Substitutions in a minibinder against a PilZ domain-containing protein

The target was a PilZ domain-containing protein from Nitrospirota.

Target sequence: MRHLHCPTCGTPFVRVTAQEGTMERLLNRVNVFPFRCQLCTARFHAFWTGSPNGTQAVDRRQYKRLPTSLRAQLLADNAVRTNNRVTDISMAGCTLEGATALPRGTFLELRITPVSDEEEIKVDTAMICSLRPDSTGVRFLEFHANEKQRLSRLVLSLLVGQSVHPNPYS

Starting binder sequence: MKILTKEELLDRLKKRLPEKYKGGKYKKLLKKYLKDLIKNWDKLVENADDYDSNPAFDIFSDVF

Folding the sequences together gives this model.
Amino acid sequence: MRHLHCPTCGTPFVRVTAQEGTMERLLNRVNVFPFRCQLCTARFHAFWTGSPNGTQAVDRRQYKRLPTSLRAQLLADNAVRTNNRVTDISMAGCTLEGATALPRGTFLELRITPVSDEEEIKVDTAMICSLRPDSTGVRFLEFHANEKQRLSRLVLSLLVGQSVHPNPYS
Amino acid sequence: MKILTKEELLDRLKKRLPEKYKGGKYKKLLKKYLKDLIKNWDKLVENADDYDSNPAFDIFSDVF
């Protein structure tokens, strides 16, 4: 089999994740590994005989961060606080160009404008995670099911448009 | 949306729990997820560059 598919949504864009606990380490002995779906975010176990060699063992990220150039608005108290360029994105979060005055752990609403869609994608709750002089990293924590699906279509379009080949180790 | 405290986020998560997880068979699993999130809160903030590596955030992928 050339592609492993997510059992929940059917996509081949899945990524192997680190084993958690004794049961998953035992499953490894019969070639059953944990995976994270890059679109619906499901974590699942599957039989896989592909080689885990190379750099995959050192990458702890459960999601592939996809380069992009989108606009995002950060909101608090129903008011726009800033407007930033999104430089990469996944179903887990994104990187915003520019610094923020908000400390790590601050919760806010995020609205992302897709290039090919007219309406903003609303992330009800995001958390400021990374503070750098030229960028801000945020984790998506909560959004409506419809907004999560809309985000997954955007992420899918990036994966396809950038010719990313399904490979659970990359 | 306003800046939320940790306690406000946890209250919202409990209220917005998907119907699938409202049954008794998931109660122990959800208690574990929430306990891990609360226990590790300061560590999550301190190690924020790991936001897509850190299993403490898995509840936001697995449940929501």

All structures and outcomes described here were computed rather than measured, and remain plausible but unverified predictions.

The predicted binding outlook for A48G was neutral. In a binder loop, A48 had rested against target C129, and glycine replaced that packing with a backbone-to-backbone hydrogen bond to the same residue. One small contact may have compensated for the other, and the starting design remained the current lead.

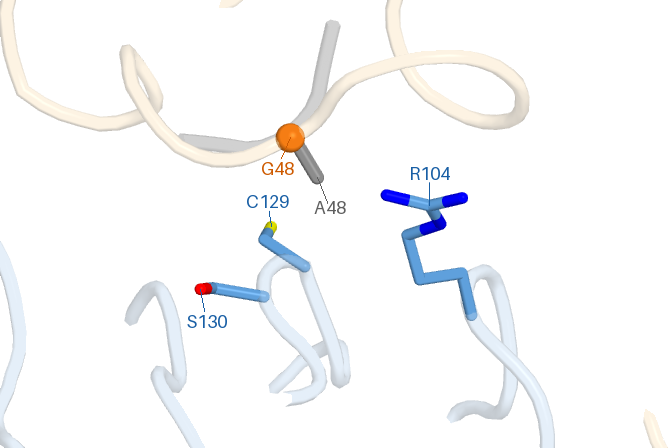
A48G is shown near target R104, C129 and S130, with the old side chain in gray, the new residue in orange and target residues in blue. These views use one predicted model apiece and draw its polar contacts as dashes; the text counts only contacts that most of the models share.

The complex bearing S61D was predicted to be about as tight as that of the current lead. S61, in the binder's third helix, had hydrogen-bonded to target R139 and, through its backbone, to target T41. Aspartate kept the backbone bond, formed a salt bridge with R139 and added hydrogen bonds to target Y63 and K148. The cost of stripping water from a carboxylate may have offset these gains.

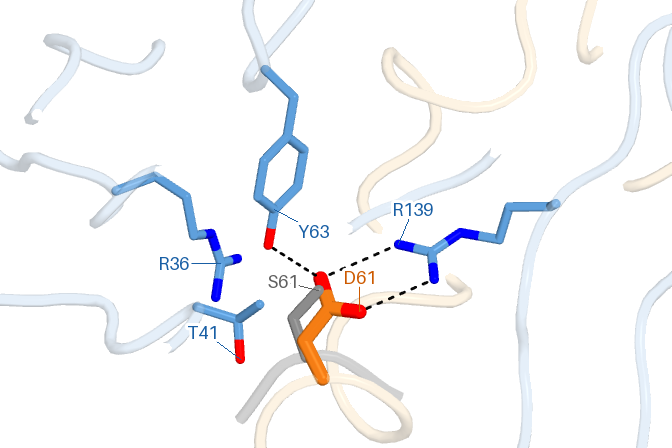
S61D is shown with target R36, T41, Y63 and R139.

With S61A, the modelled binder appeared to hold the target just as tightly. Alanine gave up the hydrogen bond to target R139 but lay against target T41, while its backbone bonded to target T41 and K148. The serine hydroxyl therefore seemed dispensable.

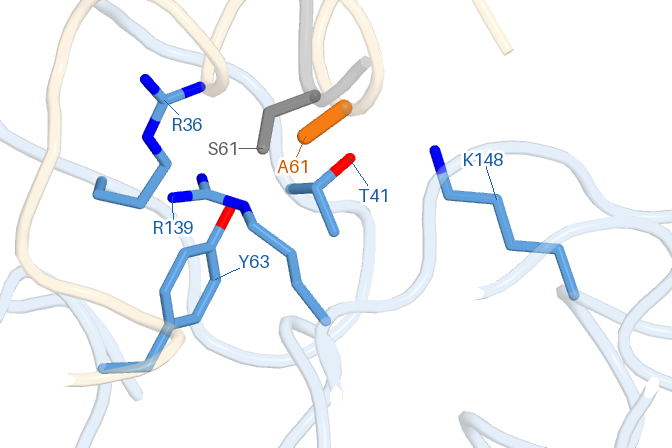
S61A is shown with target R36, T41, Y63, R139 and K148.

S53E left predicted binding essentially as it was. The binder's loop serine had leaned on target R60, whereas glutamate contacted both target R60 and R61 and made a salt bridge with R60. An acid suited this basic patch, but ion pairs compete with water and often yield little net gain.

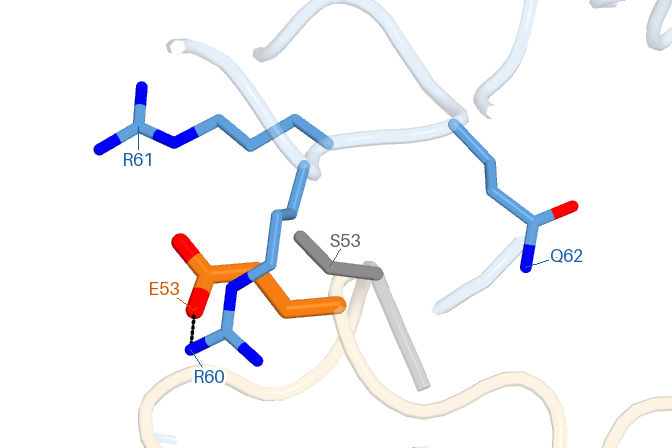
S53E is shown beside target R60, R61 and Q62.

For L4Q, the computed binding outlook was neutral. L4, in the binder's N-terminal loop, had packed against target F107 and T125, while glutamine only grazed F107. That this loss was tolerated suggested the leucine had contributed little.

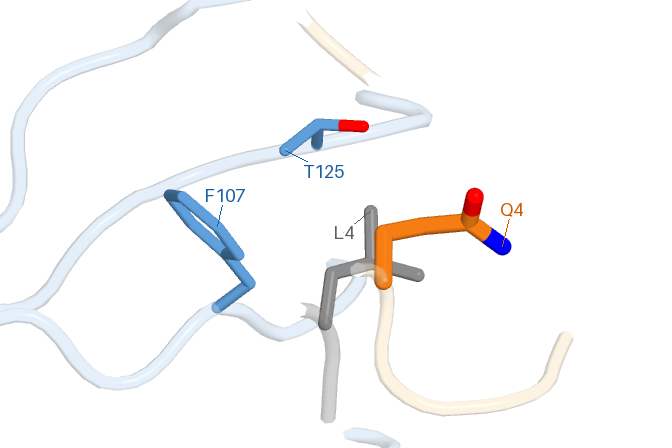
L4Q is shown beside target F107 and T125.

The complex bearing W41M/S61W was predicted to be far looser than that of the current lead. W41, in the binder's second helix, had covered target F107 and M127, and S61 had bonded to target T41 and R139. The mutant could not be placed reliably on the target, so its contacts were unknown. Removing a broad aromatic ring from a hydrophobic patch or crowding position 61 could each have been responsible.

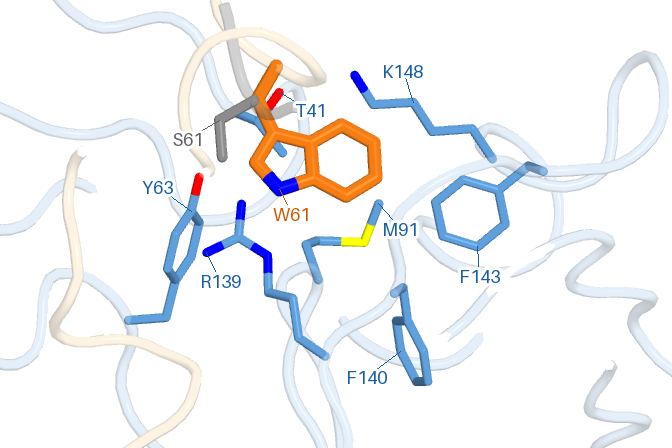
S61W, from W41M/S61W, is shown with target T41, Y63, M91, R139, F140, F143 and K148.

With R16G, the binder was predicted to bind much less tightly. R16, in the binder's first helix, had made no consistent contact with the target, yet the mutant had no dependable binding mode. The contacts did not explain this, although glycine favors flexibility and may have destabilized the helix.

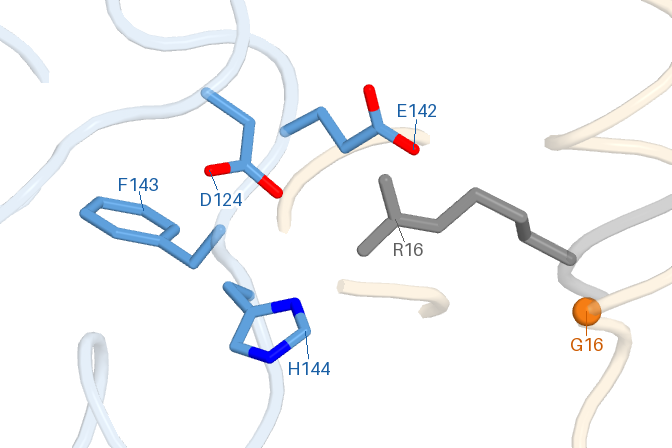
R16G is shown with target D124, E142, F143 and H144.

The computed effect of D52W/F60V was to weaken binding greatly. The binder's loop residue D52 had lain against target R61, with a backbone hydrogen bond to target Q62 and a salt bridge to target R65. F60, in the binder's third helix, had contacted target L141. No trustworthy arrangement emerged for the mutant, and the loss of the acid could not be separated from the shrinking of the hydrophobic side chain.

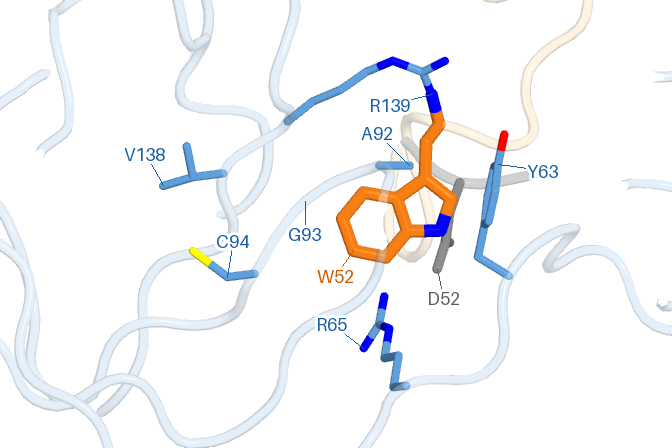
D52W, from D52W/F60V, is shown with target Y63, R65, A92, G93, C94, V138 and R139.

The predicted binding outlook for D52G alone was strongly negative. The binder's position on the target was again uncertain. Glycine removed the carboxylate that had paired with target R65 and probably loosened the loop beside target R61 and Q62. Together with the tryptophan mutant, this suggested that a compact acid mattered here.

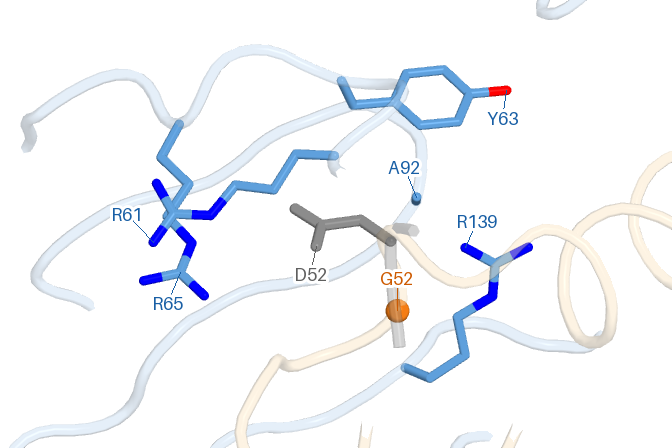
D52G is shown with target R61, Y63, R65, A92 and R139.

The F57D complex was expected to be far looser than that of the current lead. F57, in the binder's third helix, had packed against target M127 and R139, with a backbone hydrogen bond to the latter, and the mutant found no convincing fit. Despite the nearby arginine, this site seemed to need a large nonpolar surface, which aspartate could not supply.

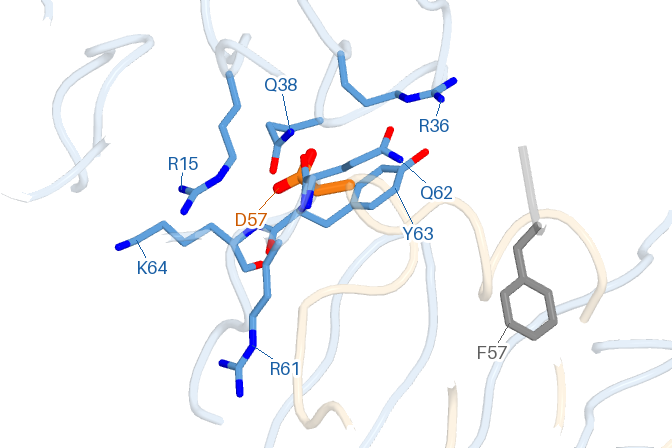
F57D is shown with the mutant laid onto the earlier design's pose, near target R15, R36, Q38, R61, Q62, Y63 and K64.

With S53N, the binder appeared in the model to bind just as tightly. Asparagine only brushed target R60, where serine had sat more closely, while the neighboring binder residue N54 gained a backbone hydrogen bond to target R139. Serine, glutamate and asparagine all fared alike, so position 53 looked permissive toward polar side chains.

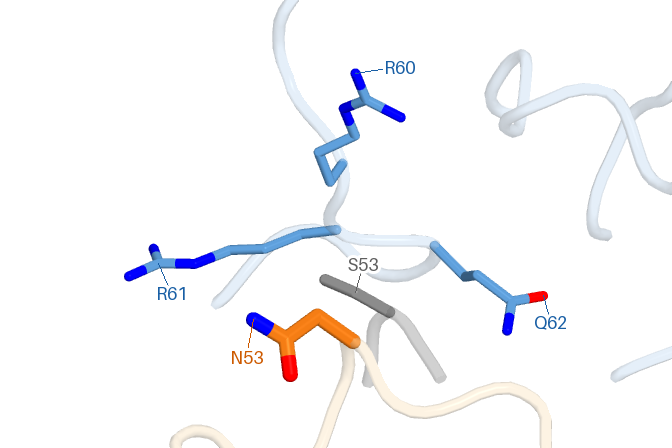
S53N is shown beside target R60, R61 and Q62.

R16H made no appreciable difference to predicted binding. Like arginine, histidine had no persistent contact with the target. The position thus did not require arginine, which supported the inference that glycine had harmed the binder's own helix.

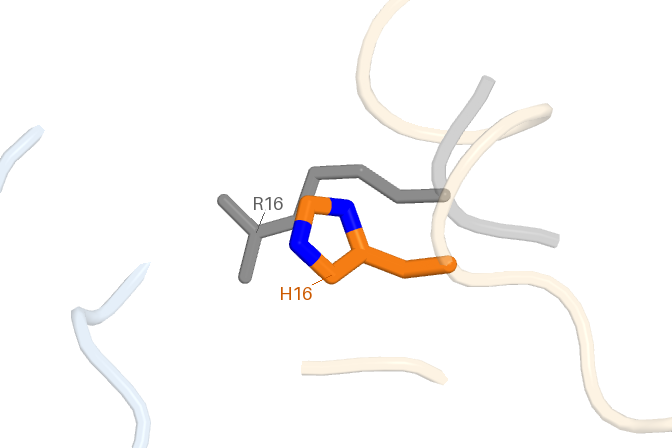
R16H is shown with the old binder laid onto the new pose and no target residue close enough to draw.

For D49T/S61W, the computed binding outlook was strongly negative. The binder's loop residue D49 had formed a salt bridge with target R132, and S61 had bonded to target T41 and R139. The mutant's placement was too uncertain to reveal new contacts. Both mutants containing S61W had now fared badly, casting suspicion on its bulk, but that substitution was never tested alone.

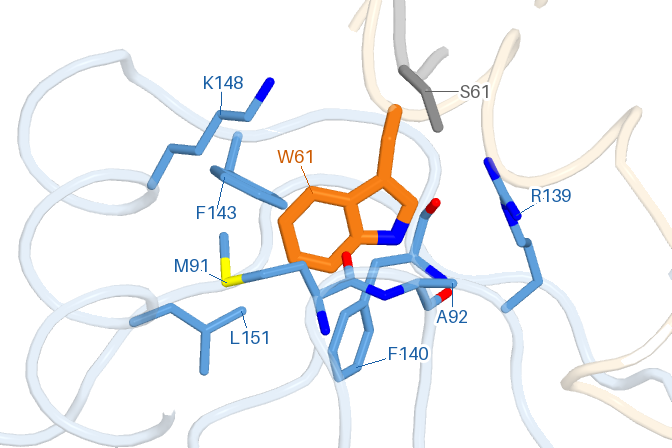
S61W, from D49T/S61W, is shown with the mutant laid onto the earlier design's pose, near target M91, A92, R139, F140, F143, K148 and L151.

The complex bearing Y26E/S61Q was predicted to be tighter than that of the current lead. Y26, in the binder's second helix, had lacked a stable target contact, whereas glutamate formed a salt bridge with target R43, albeit near the like charge of target E24. Binder L29 also settled against R43. At position 61, glutamine retained the bonds to target T41 and R139, nestled against target T41, Y63 and A92, and added hydrogen bonds to target K148 and the backbone of target F140. Its longer, neutral side chain plausibly filled the site while satisfying polar groups, although neither substitution could be credited separately. Both were carried forward in the new current lead.

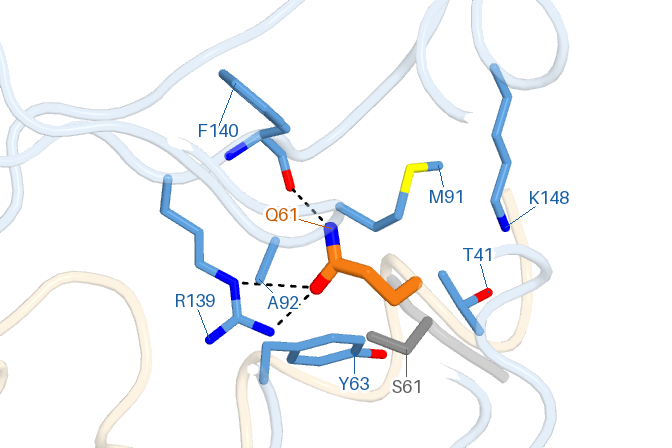
S61Q, from Y26E/S61Q, is shown with target T41, Y63, M91, A92, R139, F140 and K148.

With L44H added, the binder was predicted to bind much more tightly. Neither leucine nor histidine at this second-helix position touched the target consistently. Elsewhere, binder L9 gained contact with target L141, binder V45 with target G105, and the backbone of binder N54 with target R139. Binder E26 lost both its salt bridge to target R43 and its proximity to target E24. Direct contacts did not explain the large gain, which may have come from a shift in how the helices sat together. Y26E/L44H/S61Q became the current lead.

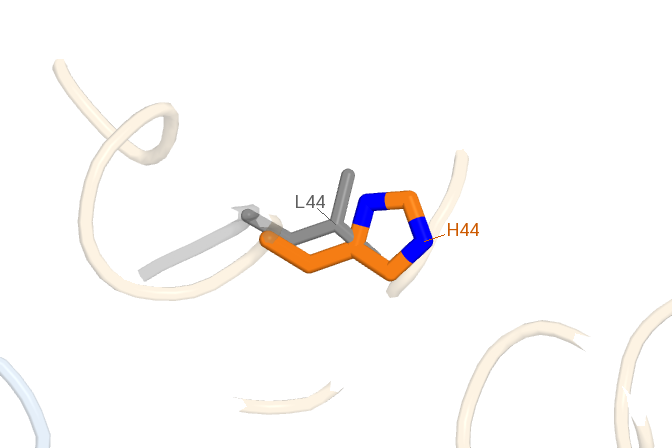
L44H is shown with no target residue close enough to draw.

The predicted effect of L4T was to strengthen binding. In the current lead, L4 only skimmed target F107, T125 and E142, whereas threonine sat snugly against F107 and T125. Binder A48 also gained a backbone hydrogen bond to target R104. A short, branched side chain may have fitted the N-terminal loop better than leucine or glutamine, though glutamine had been tested in a different background. L4T was carried forward.

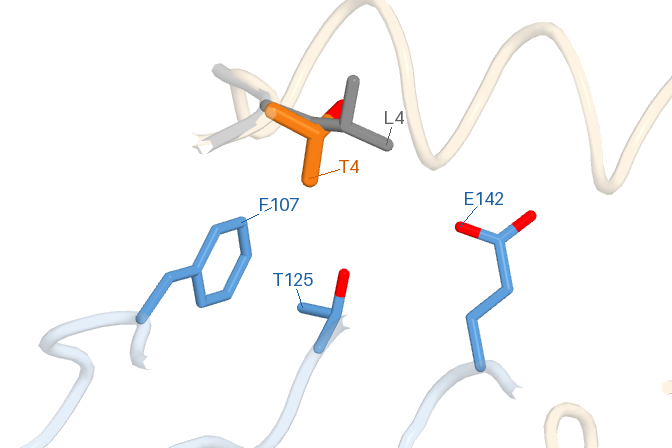
L4T is shown beside target F107, T125 and E142.

The modelled binding outlook for D58Y was negative. D58, in the binder's third helix, had formed salt bridges with target R36 and R139 and a hydrogen bond with target Q62, despite lying near target E20. Tyrosine lay against target Q62, Y63 and R139 and bonded to the Q62 backbone, but the salt bridges disappeared, as did the bond from binder N54 to R139. Charge pairing was apparently worth more here than added packing, and the current lead was kept.

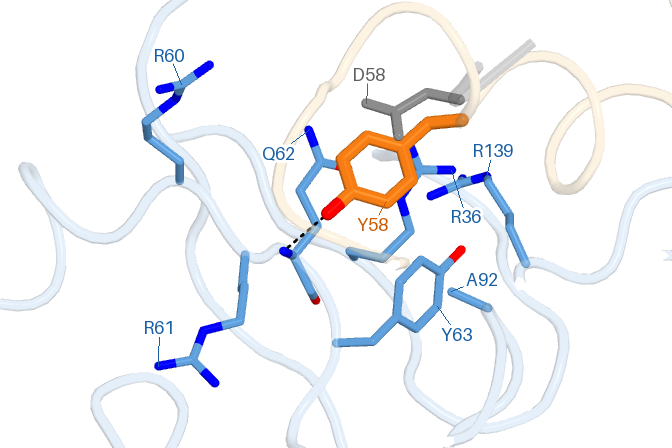
D58Y is shown with target R36, R60, R61, Q62, Y63, A92 and R139.

The complex bearing T4L/D58E was predicted to be looser than that of the current lead. The restored leucine touched target T125 but lost threonine's contact with target F107. Glutamate preserved the salt bridges to target R36 and R139 but no longer hydrogen-bonded to target Q62, and binder N54 again lost its bond to R139. Since leucine had already compared unfavorably with threonine, the reversion alone might have explained the decline, leaving the effect of D58E unresolved.

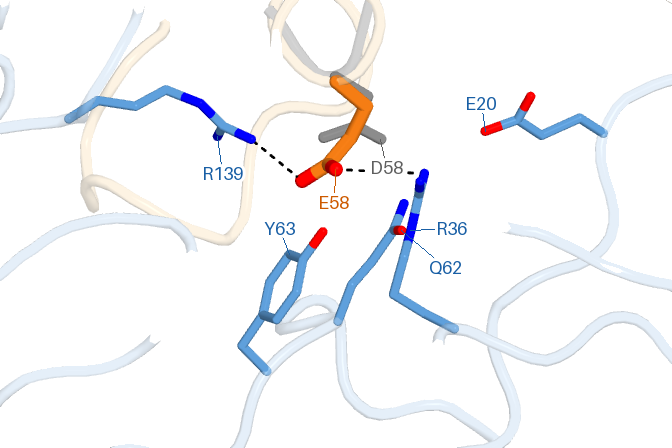
D58E, from T4L/D58E, is shown with target E20, R36, Q62, Y63 and R139.

With V45E/E46W, the binder was expected to bind far less tightly. In its second helix, V45 had rested against target R104 and G105, and E46 had made a backbone hydrogen bond to R104. The mutant gave no reliable complex to inspect. A charge at a close packing site, or a bulky ring beside it, may have disrupted this part of the interface, and neither substitution was kept.

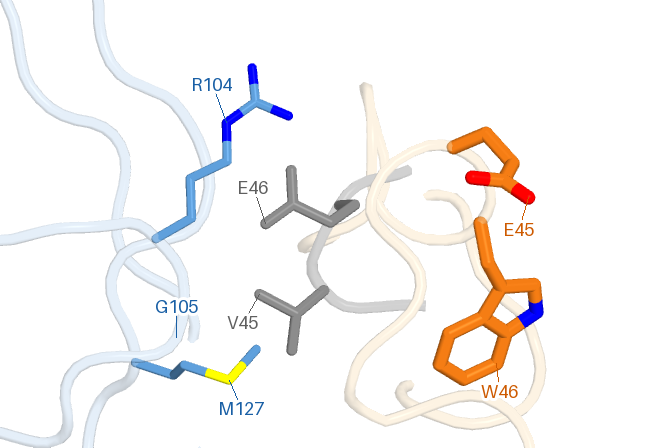
V45E/E46W is shown with the mutant laid onto the earlier design's pose, near target R104, G105 and M127.

The best design overall carried L4T/Y26E/L44H/S61Q. Its predicted binding was far better than that of the starting design, and its interface was modelled with confidence.

Final binder sequence: MKITTKEELLDRLKKRLPEKYKGGKEKKLLKKYLKDLIKNWDKHVENADDYDSNPAFDIFQDVF

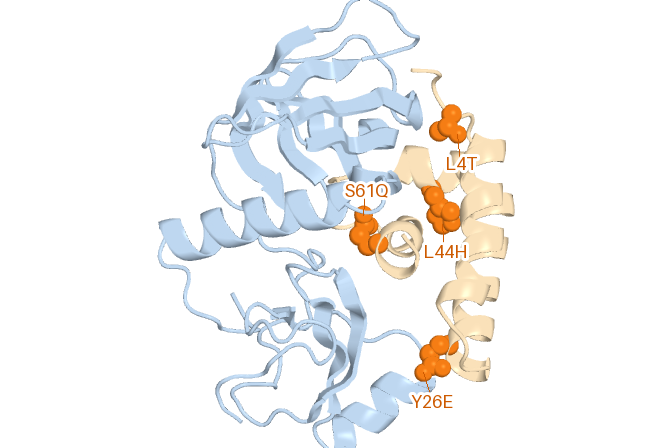
The whole final complex is shown with the target in pale blue, the binder in pale orange and the side chains that differ from the start as orange spheres.

The predictions favored a binder that combined hydrophobic coverage with well-placed acids. Binder L9, W41, F57 and F60 covered the target surface formed by F107, M127 and L141, and binder V45 met target R104 and G105. Of these, only F57 was changed alone, and the result argued for keeping a large nonpolar side chain there. Binder Y51, never varied, lay among target R65, A92, G93 and R139 and hydrogen-bonded to target D88. Aspartate was favored at binder position 52, facing target R61 and R65, and at 58, facing target R36 and R139, whereas an extra acid at 53 or 61 brought no clear benefit.

The predictions also favored threonine at binder position 4, histidine at 44 despite its lack of direct contact, and glutamine at 61 in combination with glutamate at 26. They disfavored glycine at 16 or 52, aspartate at 57 and tyrosine at 58. Tryptophan at 46, 52 or 61 appeared only in mutants with much weaker predicted binding, so it warranted caution, as did the accompanying substitutions W41M, V45E, D49T and F60V.